Antibody substitutions against a HicB family antitoxin

The target is a HicB family antitoxin from a type II toxin-antitoxin system of Chloroflexota, possibly a single domain of that protein. Its site combines a helical surface with neighbouring strand and loop residues.

Target sequence: MNVDDYLQRPYTRILESDETGGWSARVLELEGCFSGGDTPDEANRNLSEAMSLWIEFQLEHGYEIPEPIDPATRWDEEDAPAARREAAPAA

Starting antibody Fv: VH: QVQLKESGPGLVAPSQSLSITCTVSGFKLNEFFFSWIRQPPGKGLEWLGVIITAPNSVYNSAFLSRLSISKDNSKSQVFLKMNSLQTDDTAIYYCVRQNLLDLDVWGAGTTVTVSS VL: DVLMTQTPLSLPVSLGDQASISCRSSQSLVSRSGILMLEWYLQKPGQSPQLLIYKASERASGVPDRFSGSGSGTDFTLKINRVEAEDLGLYYCFQTVKSPWTFGGGTKLEIK

Predicted starting complex, target first:
């Protein structure tokens, strides 16, 4: 797989406002894959660039690229703590 | 108040090992890469390696056989170990926060002198 | 390894002068994604280096607009309009296109 193939896979992006009024973005599955921006849209566009560089660096050095975490499997009962999803009311 | 602070031995005898601890504060360790860079007296900068994830580090090939970089996210610490030091390993050693490829925050450095 | 050659090695200036520092690489610094993987760092006397320019031409946060970077492929230039006393020190270019990542040899910006 090349960099463009990875970019099309369903990785999870997390966007958060920061205390300076800007925005940060990161890829859940890709530790250290991080960007920022003045708006959520800018942070997300910058994250795509960061992903390209992150993946390119890993492939150059023969490291494995983590698989996307499938949203459907994030609530697998066998692997999840009771509070992982709507099971949070695990009263 | 983002900070990186290196703590090292100061003086090391030839053929011995170097261990440096970098303690970080003001940010989450797992959101960044960390490079080690050194500067011999009166000389330029030399990149030693980078840690990406706990087991995944990339080393300058000149140091591959004797350099180890690791981190402990729970302690907010990054570590450098270098074996078989010689006098030309005398330098200031910097711990550097790396936003992907950009060396955006540098520690003050710790001076290591290799002398018998 | 990618060789990074800086010129001049020493650049004496008067305050208010324009300064120009060259960095030449032994191979292209364009990533597979088309990004220029060239950065500039300033090490002021007695201090750690600090990032000035990334992607060849983008100023890091807090860097005055009198600093500008340009170039393509293998030839890069850092320009300083109207040098100030705080700009004095050692300038390094740095490439991250190919491991090992390498710095240029440095250019000392100093008062005549």
């Amino acid at each position: 797989m090349n960099v463009d193939d990875y970019l099309q896979r369903p990785y999870t992006r997390i966007l958060e406002s920061d205390e300076t009024g800007g925005w940060s973005a990161r890829v859940l599955e890709l530790e250290g894959c991080f960007s920022g921006g003045d708006t959520p849209d800018e942070a997300n566009r910058n994250l795509s660039e960061a992903m390209s560089l992150w993946i390119e660096f890993q492939l150059e050095h023969g490291y494995e690229i983590p698989e996307p975490i499938d949203p459907a499997t994030r609530w697998d009962e066998e692997d999840a703590p009771a509070a992982r999803r709507e099971a949070a009311p695990a009263a | 108040q983002v900070q990186l602070k290196e703590s090292g031995p100061g003086l090391v005898a030839p053929s011995q090992s170097l261990s440096i601890t970098c303690t970080v504060s003001g940010f989450k360790l797992n959101e960044f890469f960390f490079s080690w860079i050194r500067q011999p007296p009166g000389k330029g900068l030399e990149w030693l390696g980078v840690i990406i994830t706990a087991p995944n580090s990339v080393y300058n090939s000149a140091f591959l056989s004797r350099l180890s970089i690791s981190k402990d996210n729970s302690k907010s610490q990054v570590f450098l170990k270098m074996n078989s030091l010689q006098t030309d390993d005398t330098a200031i050693y910097y711990c550097v926060r790396q936003n992907l490829l950009d060396l955006d925050v540098w520690g003050a450095g710790t001076t290591v002198t290799v002398s018998s | 390894d990618v060789l990074m050659t800086q010129t001049p090695l020493s650049l004496p200036v008067s305050l208010g002068d324009q300064a120009s520092i060259s960095c030449r690489s032994s191979q292209s610094l364009v990533s597979r994604s088309g990004i220029l993987m060239l950065e500039w760092y300033l090490q002021k006397p007695g201090q750690s280096p600090q990032l000035l320019i990334y992607k060849a031409s983008e100023r890091a946060s807090g860097v005055p607009d009198r600093f500008s970077g340009s170039g393509s492929g293998t030839d890069f230039t850092l320009k300083i309009n109207r040098v100030e006393a705080e700009d004095l020190g050692l300038y390094y270019c740095f490439q991250t296109v190919k491991s090992p990542w390498t710095f240029g040899g440095g250019t000392k910006l100093e008062i005549k």

H: and L: mark the antibody's heavy and light chains, target residues have no prefix, and numbering is sequential along each chain. Every structure and every change in binding described here is a computed prediction, not a measurement.

The target's helices present the nonpolar Ala50, Leu53, Trp54 and Phe57, along with Glu49, Glu56, Gln58 and His61. Strands supply Arg26 and Phe34, and loops supply Glu31, Gly32 and Tyr63. Each step makes one substitution in the template, meaning the best design so far.

1. Against the template, the variant with arginine in place of H:Lys28 ties on predicted affinity. Neither side chain at this CDR-H1 position keeps a steady contact with the target. Both are long and positively charged, so the exchange probably alters little that the target encounters. The template keeps lysine.

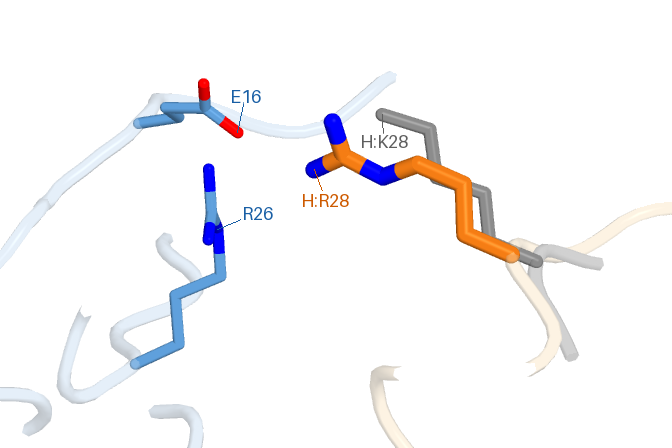
Arginine in place of H:Lys28, shown with Glu16 and Arg26, with the old side chain gray, the new one orange and target residues blue. Throughout, dashed lines are the polar contacts of just the one model drawn; a bond that most other predictions lack is treated as absent in the text.

2. The predicted consequence of threonine in place of H:Asn30 is preserved binding. The asparagine, in CDR-H1, rests against Glu31 in a target loop, and threonine does the same. One small polar residue seems to serve about as well as the other in this setting, and the template is unchanged.

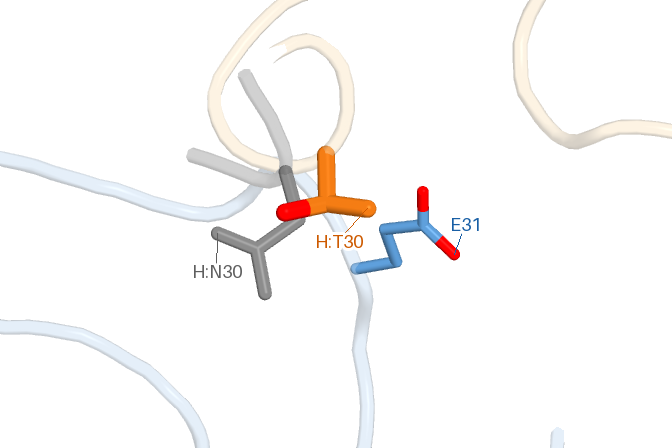
Threonine in place of H:Asn30, shown with target Glu31.

3. Following the substitution of leucine in place of L:Ile35, the target is expected to be bound about as well as by the template. Both residues lie against Glu49 and Leu53 from CDR-L1. They have the same size and differ in branching, a distinction this helical patch apparently tolerates. Isoleucine stays.

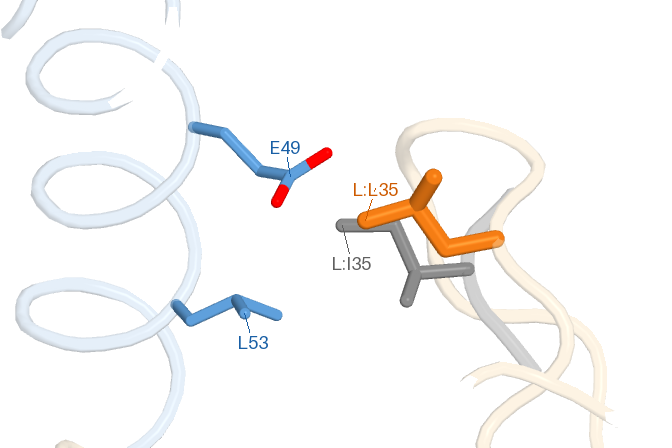
Leucine in place of L:Ile35, shown with target Glu49 and Leu53.

4. In the mutant with asparagine in place of H:Glu31, predicted target binding is enhanced. The glutamate, in CDR-H1, only grazes Arg26, Gly32 and Phe34, whereas asparagine settles against the Phe34 ring. The new side chain is both shorter and neutral, and either property could help it fit beside this aromatic strand residue. This variant becomes the template.

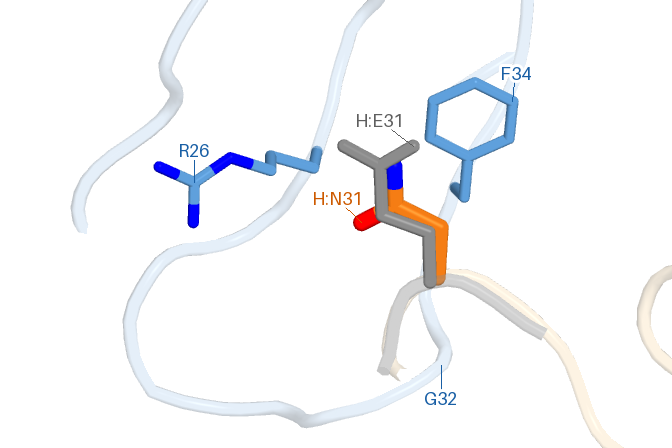
Asparagine in place of H:Glu31, with the old binder laid onto the new pose, shown with target Arg26, Gly32 and Phe34.

5. With phenylalanine in place of H:Leu100, the antibody is predicted to rank far below the template as a binder. The leucine reaches from CDR-H3 to Ala50, Leu53 and Trp54, a nonpolar patch on the helical surface. The variant cannot be placed reliably on the target, so its contacts are unknown. A plausible inference is that a rigid ring does not fit where the smaller, branched leucine does. Leucine is retained.

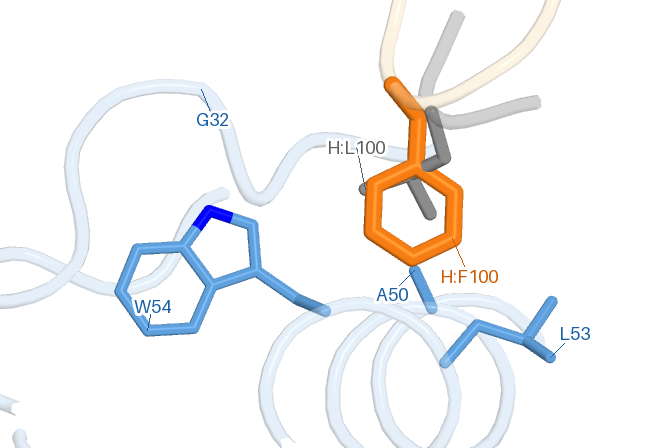
Phenylalanine in place of H:Leu100, shown with target Gly32, Ala50, Leu53 and Trp54.

6. For the variant with leucine in place of H:Phe32, modelled binding to the target deteriorates sharply. In the template, this CDR-H1 ring packs against the target's Phe34; with leucine, no trustworthy arrangement of the complex emerges. Leucine is hydrophobic too, so the ring's size and flat shape may be what matters, whether for meeting Phe34 or for supporting its own loop. Phenylalanine stays.

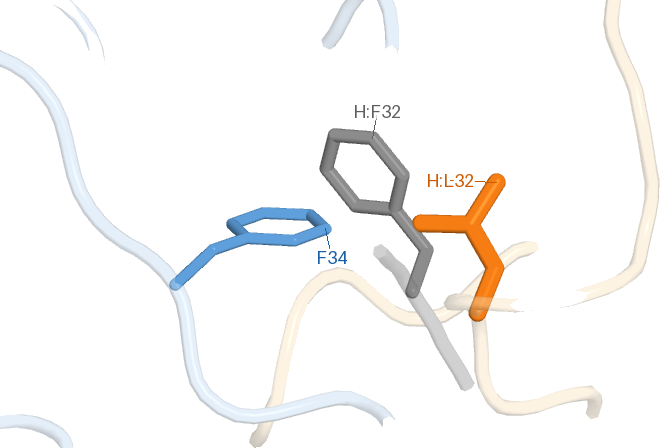
Leucine in place of H:Phe32, shown with target Phe34.

7. Against the template, the variant with tryptophan in place of H:Pro55 loses heavily on predicted affinity. The proline, in CDR-H2, has no lasting contact with the target, and the variant's position on the target is uncertain, so contacts do not explain the loss. Proline restricts the backbone and may hold this loop in a useful shape, which a bulky tryptophan could disturb. Proline is kept.

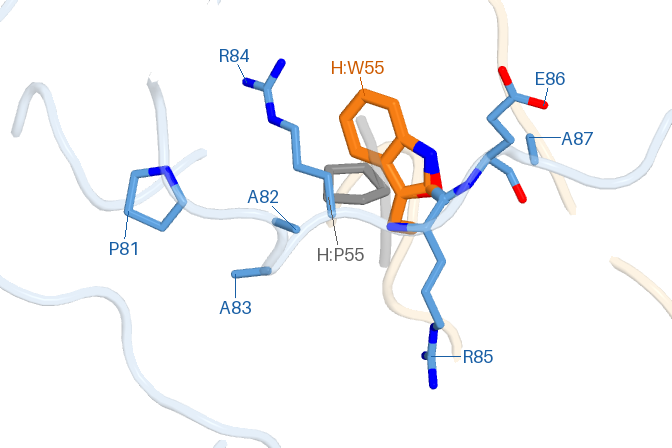
Tryptophan in place of H:Pro55, shown with the target stretch from Pro81 to Ala87.

8. The computed consequence of tyrosine in place of H:Pro55 is weakened binding. Like proline, tyrosine finds no steady partner on the target, but nearby H:Ile52 loses its contact with Tyr63. This suggests an indirect effect through the shape of CDR-H2. Since both replacements are large aromatics, added bulk cannot be separated from the loss of proline. The template stands.

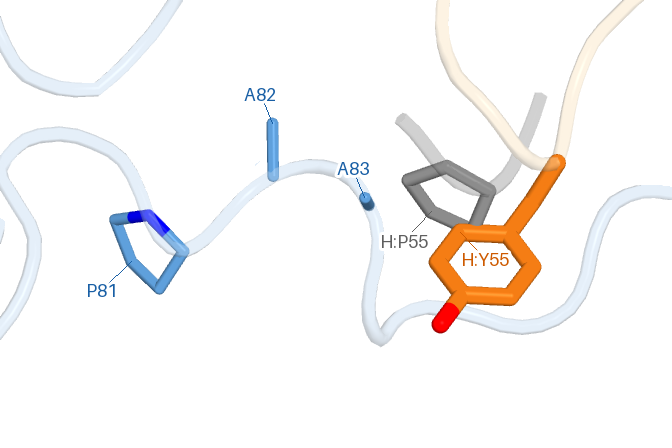
Tyrosine in place of H:Pro55, shown with target Pro81, Ala82 and Ala83.

9. Following the substitution of asparagine in place of H:Thr53, the target is predicted to be held about as well as by the template. This CDR-H2 residue leans on the target's Glu31 before and after. Both side chains are small and polar, reasonable neighbours for a glutamate, and asparagine adds no new interaction. Threonine remains.

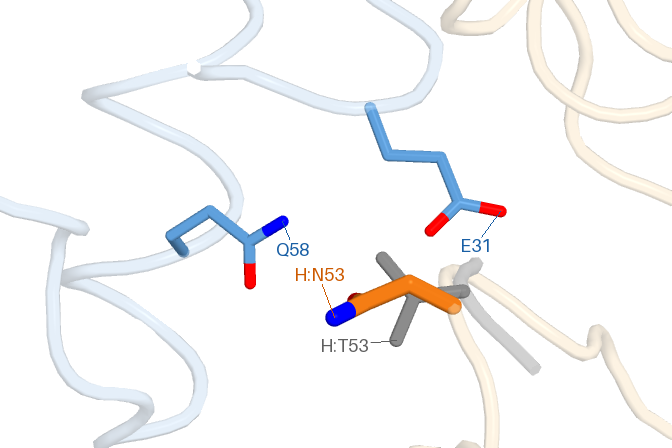
Asparagine in place of H:Thr53, shown with target Glu31 and Gln58.

10. In the mutant with lysine in place of H:Asn31, computed target binding is diminished. Asparagine's packing against Phe34 gives way to glancing contact with Gly32 and Phe34. The antibody shifts on the target, and H:Asn99 now meets Phe34, evidently without making up the loss. Lysine and glutamate carry opposite charges yet both fare worse than asparagine, which suggests that a long side chain fits poorly here. Asparagine is retained.

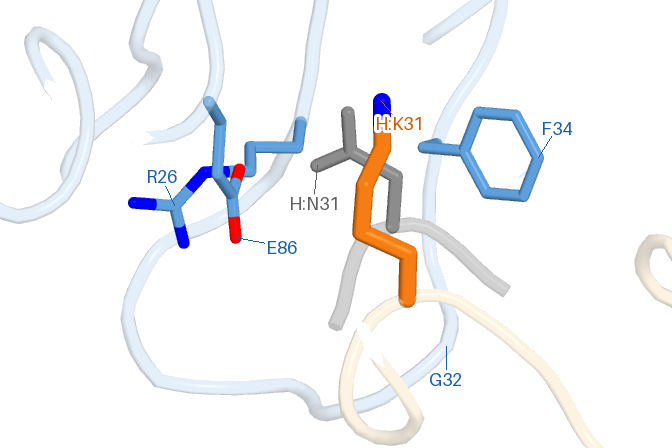
Lysine in place of H:Asn31, shown with target Arg26, Gly32, Phe34 and Glu86.

11. With tyrosine in place of H:Leu100, the antibody is expected to rank far below the template as a binder. Leucine sits against Ala50, Leu53 and Trp54, while the tyrosine variant has no dependable placement to examine. Phenylalanine fares similarly, so the aromatic ring is a likelier cause than the hydroxyl group. Leucine stays in CDR-H3.

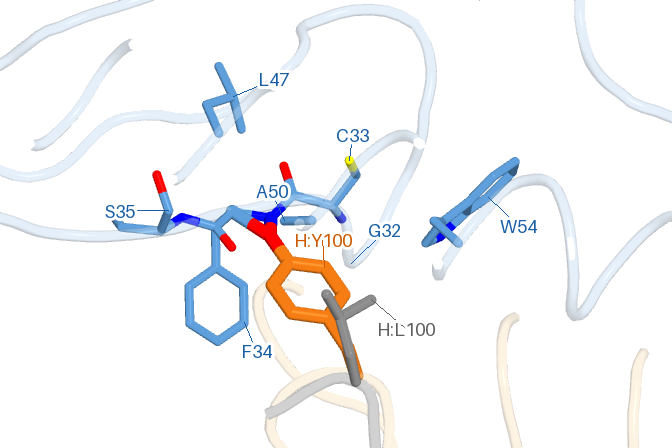
Tyrosine in place of H:Leu100, shown with target residues including Gly32, Phe34, Ala50 and Trp54.

12. For the variant with tryptophan in place of H:Phe33, predicted binding to the target improves greatly. Tryptophan keeps this CDR-H1 position's contacts with Gly32, Trp54 and Phe57 and adds a hydrogen bond to the Gly32 backbone. Its indole NH is a donor that phenylalanine lacks. Elsewhere, H:Val50 comes against Phe57, and H:Ile52 gains Trp54 while losing Tyr63. The benefit probably comes from the new bond together with fuller packing around the target's aromatic residues. This variant becomes the template.

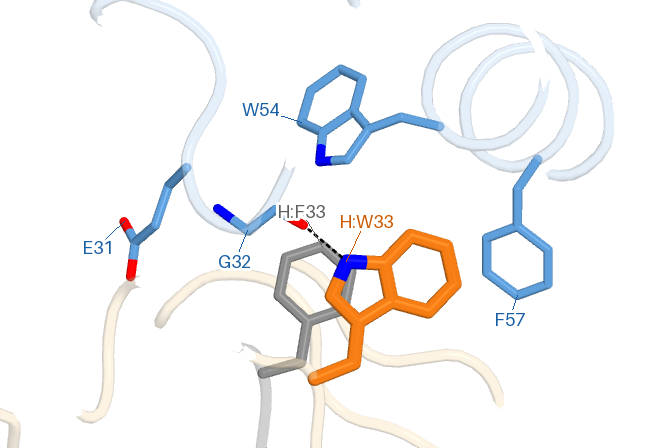
Tryptophan in place of H:Phe33, shown with target Glu31, Gly32, Trp54 and Phe57.

13. Against the template, the variant with threonine in place of H:Asn30 wins on predicted affinity. Both residues touch Glu31 and form a backbone-to-backbone hydrogen bond with Gly32. The only new feature is that H:Lys28 lies close to the similarly charged Arg26, so contacts do not explain the gain. The same substitution ties in step 2, before H:Asn31 and H:Trp33 are present; perhaps branched threonine suits the altered loop. H:Thr30 is carried forward.

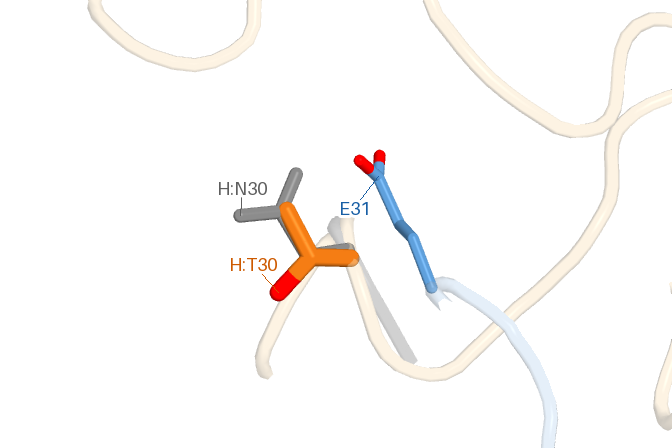
Threonine in place of H:Asn30, shown with target Glu31.

14. The modelled consequence of asparagine in place of H:Thr53 is weakened binding. Either residue rests on Glu31, and the variant gains packing of L:Arg32 against Glu56 and L:Ile35 against Glu49, none of which accounts for a loss. This substitution ties in step 9, so the intervening changes in CDR-H1 may leave less tolerance around Glu31. The template keeps threonine.

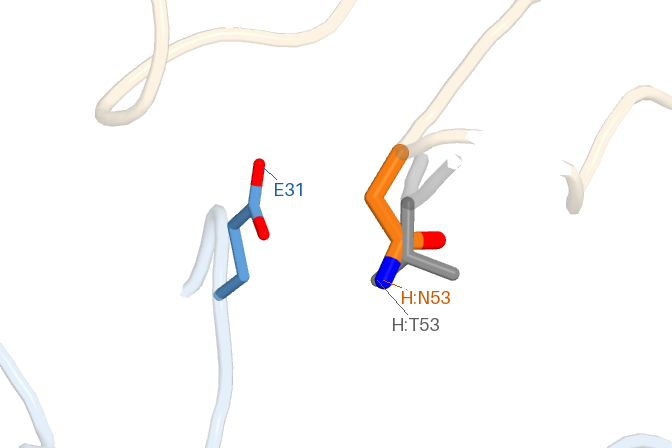
Asparagine in place of H:Thr53, shown with target Glu31.

15. Following the substitution of serine in place of H:Val50, the target is expected to be bound less well than by the template. Valine, in CDR-H2, touches the Phe57 ring, while the smaller, polar serine makes no steady contact. H:Ile52 also loses Trp54, and framework residue H:Asn73 loses its hydrogen bond to Glu31. Valine's nonpolar bulk probably both covers Phe57 and helps seat neighbouring contacts. Valine is kept.

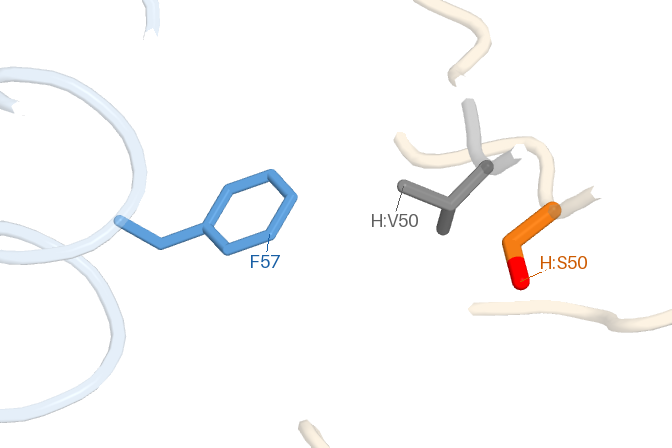
Serine in place of H:Val50, shown with target Phe57.

16. In the mutant with aspartate in place of H:Asn31, predicted target binding is preserved. Aspartate keeps the packing against Phe34 and adds a salt bridge to Arg26, while H:Leu100 gains contact with Leu53. The cost of drawing a charged group out of water may offset these additions. Across the residues tried here, short length appears to matter more than charge. The template keeps asparagine.

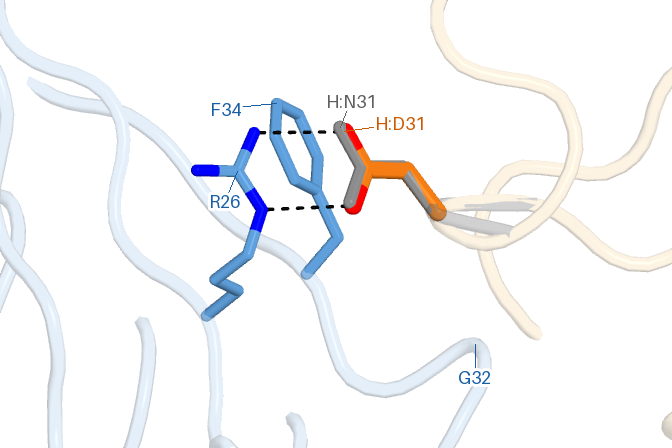
Aspartate in place of H:Asn31, shown with target Arg26, Gly32 and Phe34.

The best design overall is the template from step 13, with threonine in place of H:Asn30, asparagine in place of H:Glu31 and tryptophan in place of H:Phe33, all in CDR-H1. It is predicted to bind far better than the starting antibody, and its interface is modelled with confidence.

Final sequence: VH: QVQLKESGPGLVAPSQSLSITCTVSGFKLTNFWFSWIRQPPGKGLEWLGVIITAPNSVYNSAFLSRLSISKDNSKSQVFLKMNSLQTDDTAIYYCVRQNLLDLDVWGAGTTVTVSS VL: DVLMTQTPLSLPVSLGDQASISCRSSQSLVSRSGILMLEWYLQKPGQSPQLLIYKASERASGVPDRFSGSGSGTDFTLKINRVEAEDLGLYYCFQTVKSPWTFGGGTKLEIK

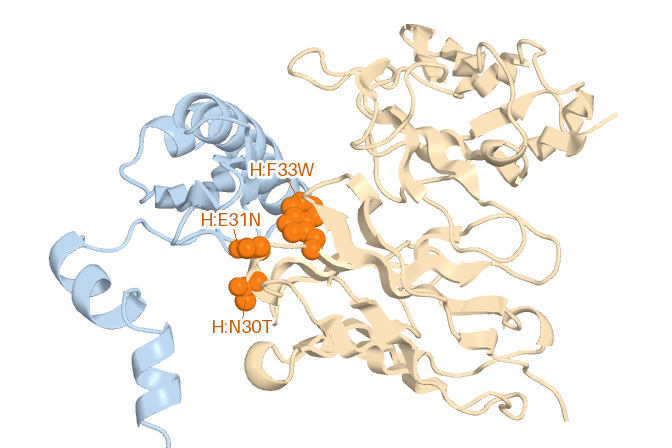
The whole final complex, with the target pale blue, the binder pale orange and the side chains that differ from the start as orange spheres.

Against this target, the predictions favor a closely fitted nonpolar core. Tryptophan at H:33 gives the largest gain, meeting Trp54 and Phe57 while hydrogen bonding to the Gly32 backbone. Around it, the favored residues are phenylalanine at H:32 against Phe34, valine at H:50 against Phe57, and leucine at H:100 against Ala50 and Trp54. H:Ile52, H:Val58 and L:Trp101 also cover Phe57, although no step tests them.

Beside that core, the predictions favor short polar side chains: asparagine or aspartate at H:31 against Phe34 and, in the final setting, threonine at H:30 and H:53 against Glu31. The modelled salt bridges from H:Lys71 to Glu31 and from L:Lys55 to Glu49 appear in both the starting and final designs, but are likewise untested.

The predictions argue against aromatic rings at H:100 or in place of H:Pro55, leucine at H:32, serine at H:50, and long charged side chains at H:31. They also caution against assuming that a tie will hold, since substitutions near the target's Glu31 can help or hurt once CDR-H1 has changed.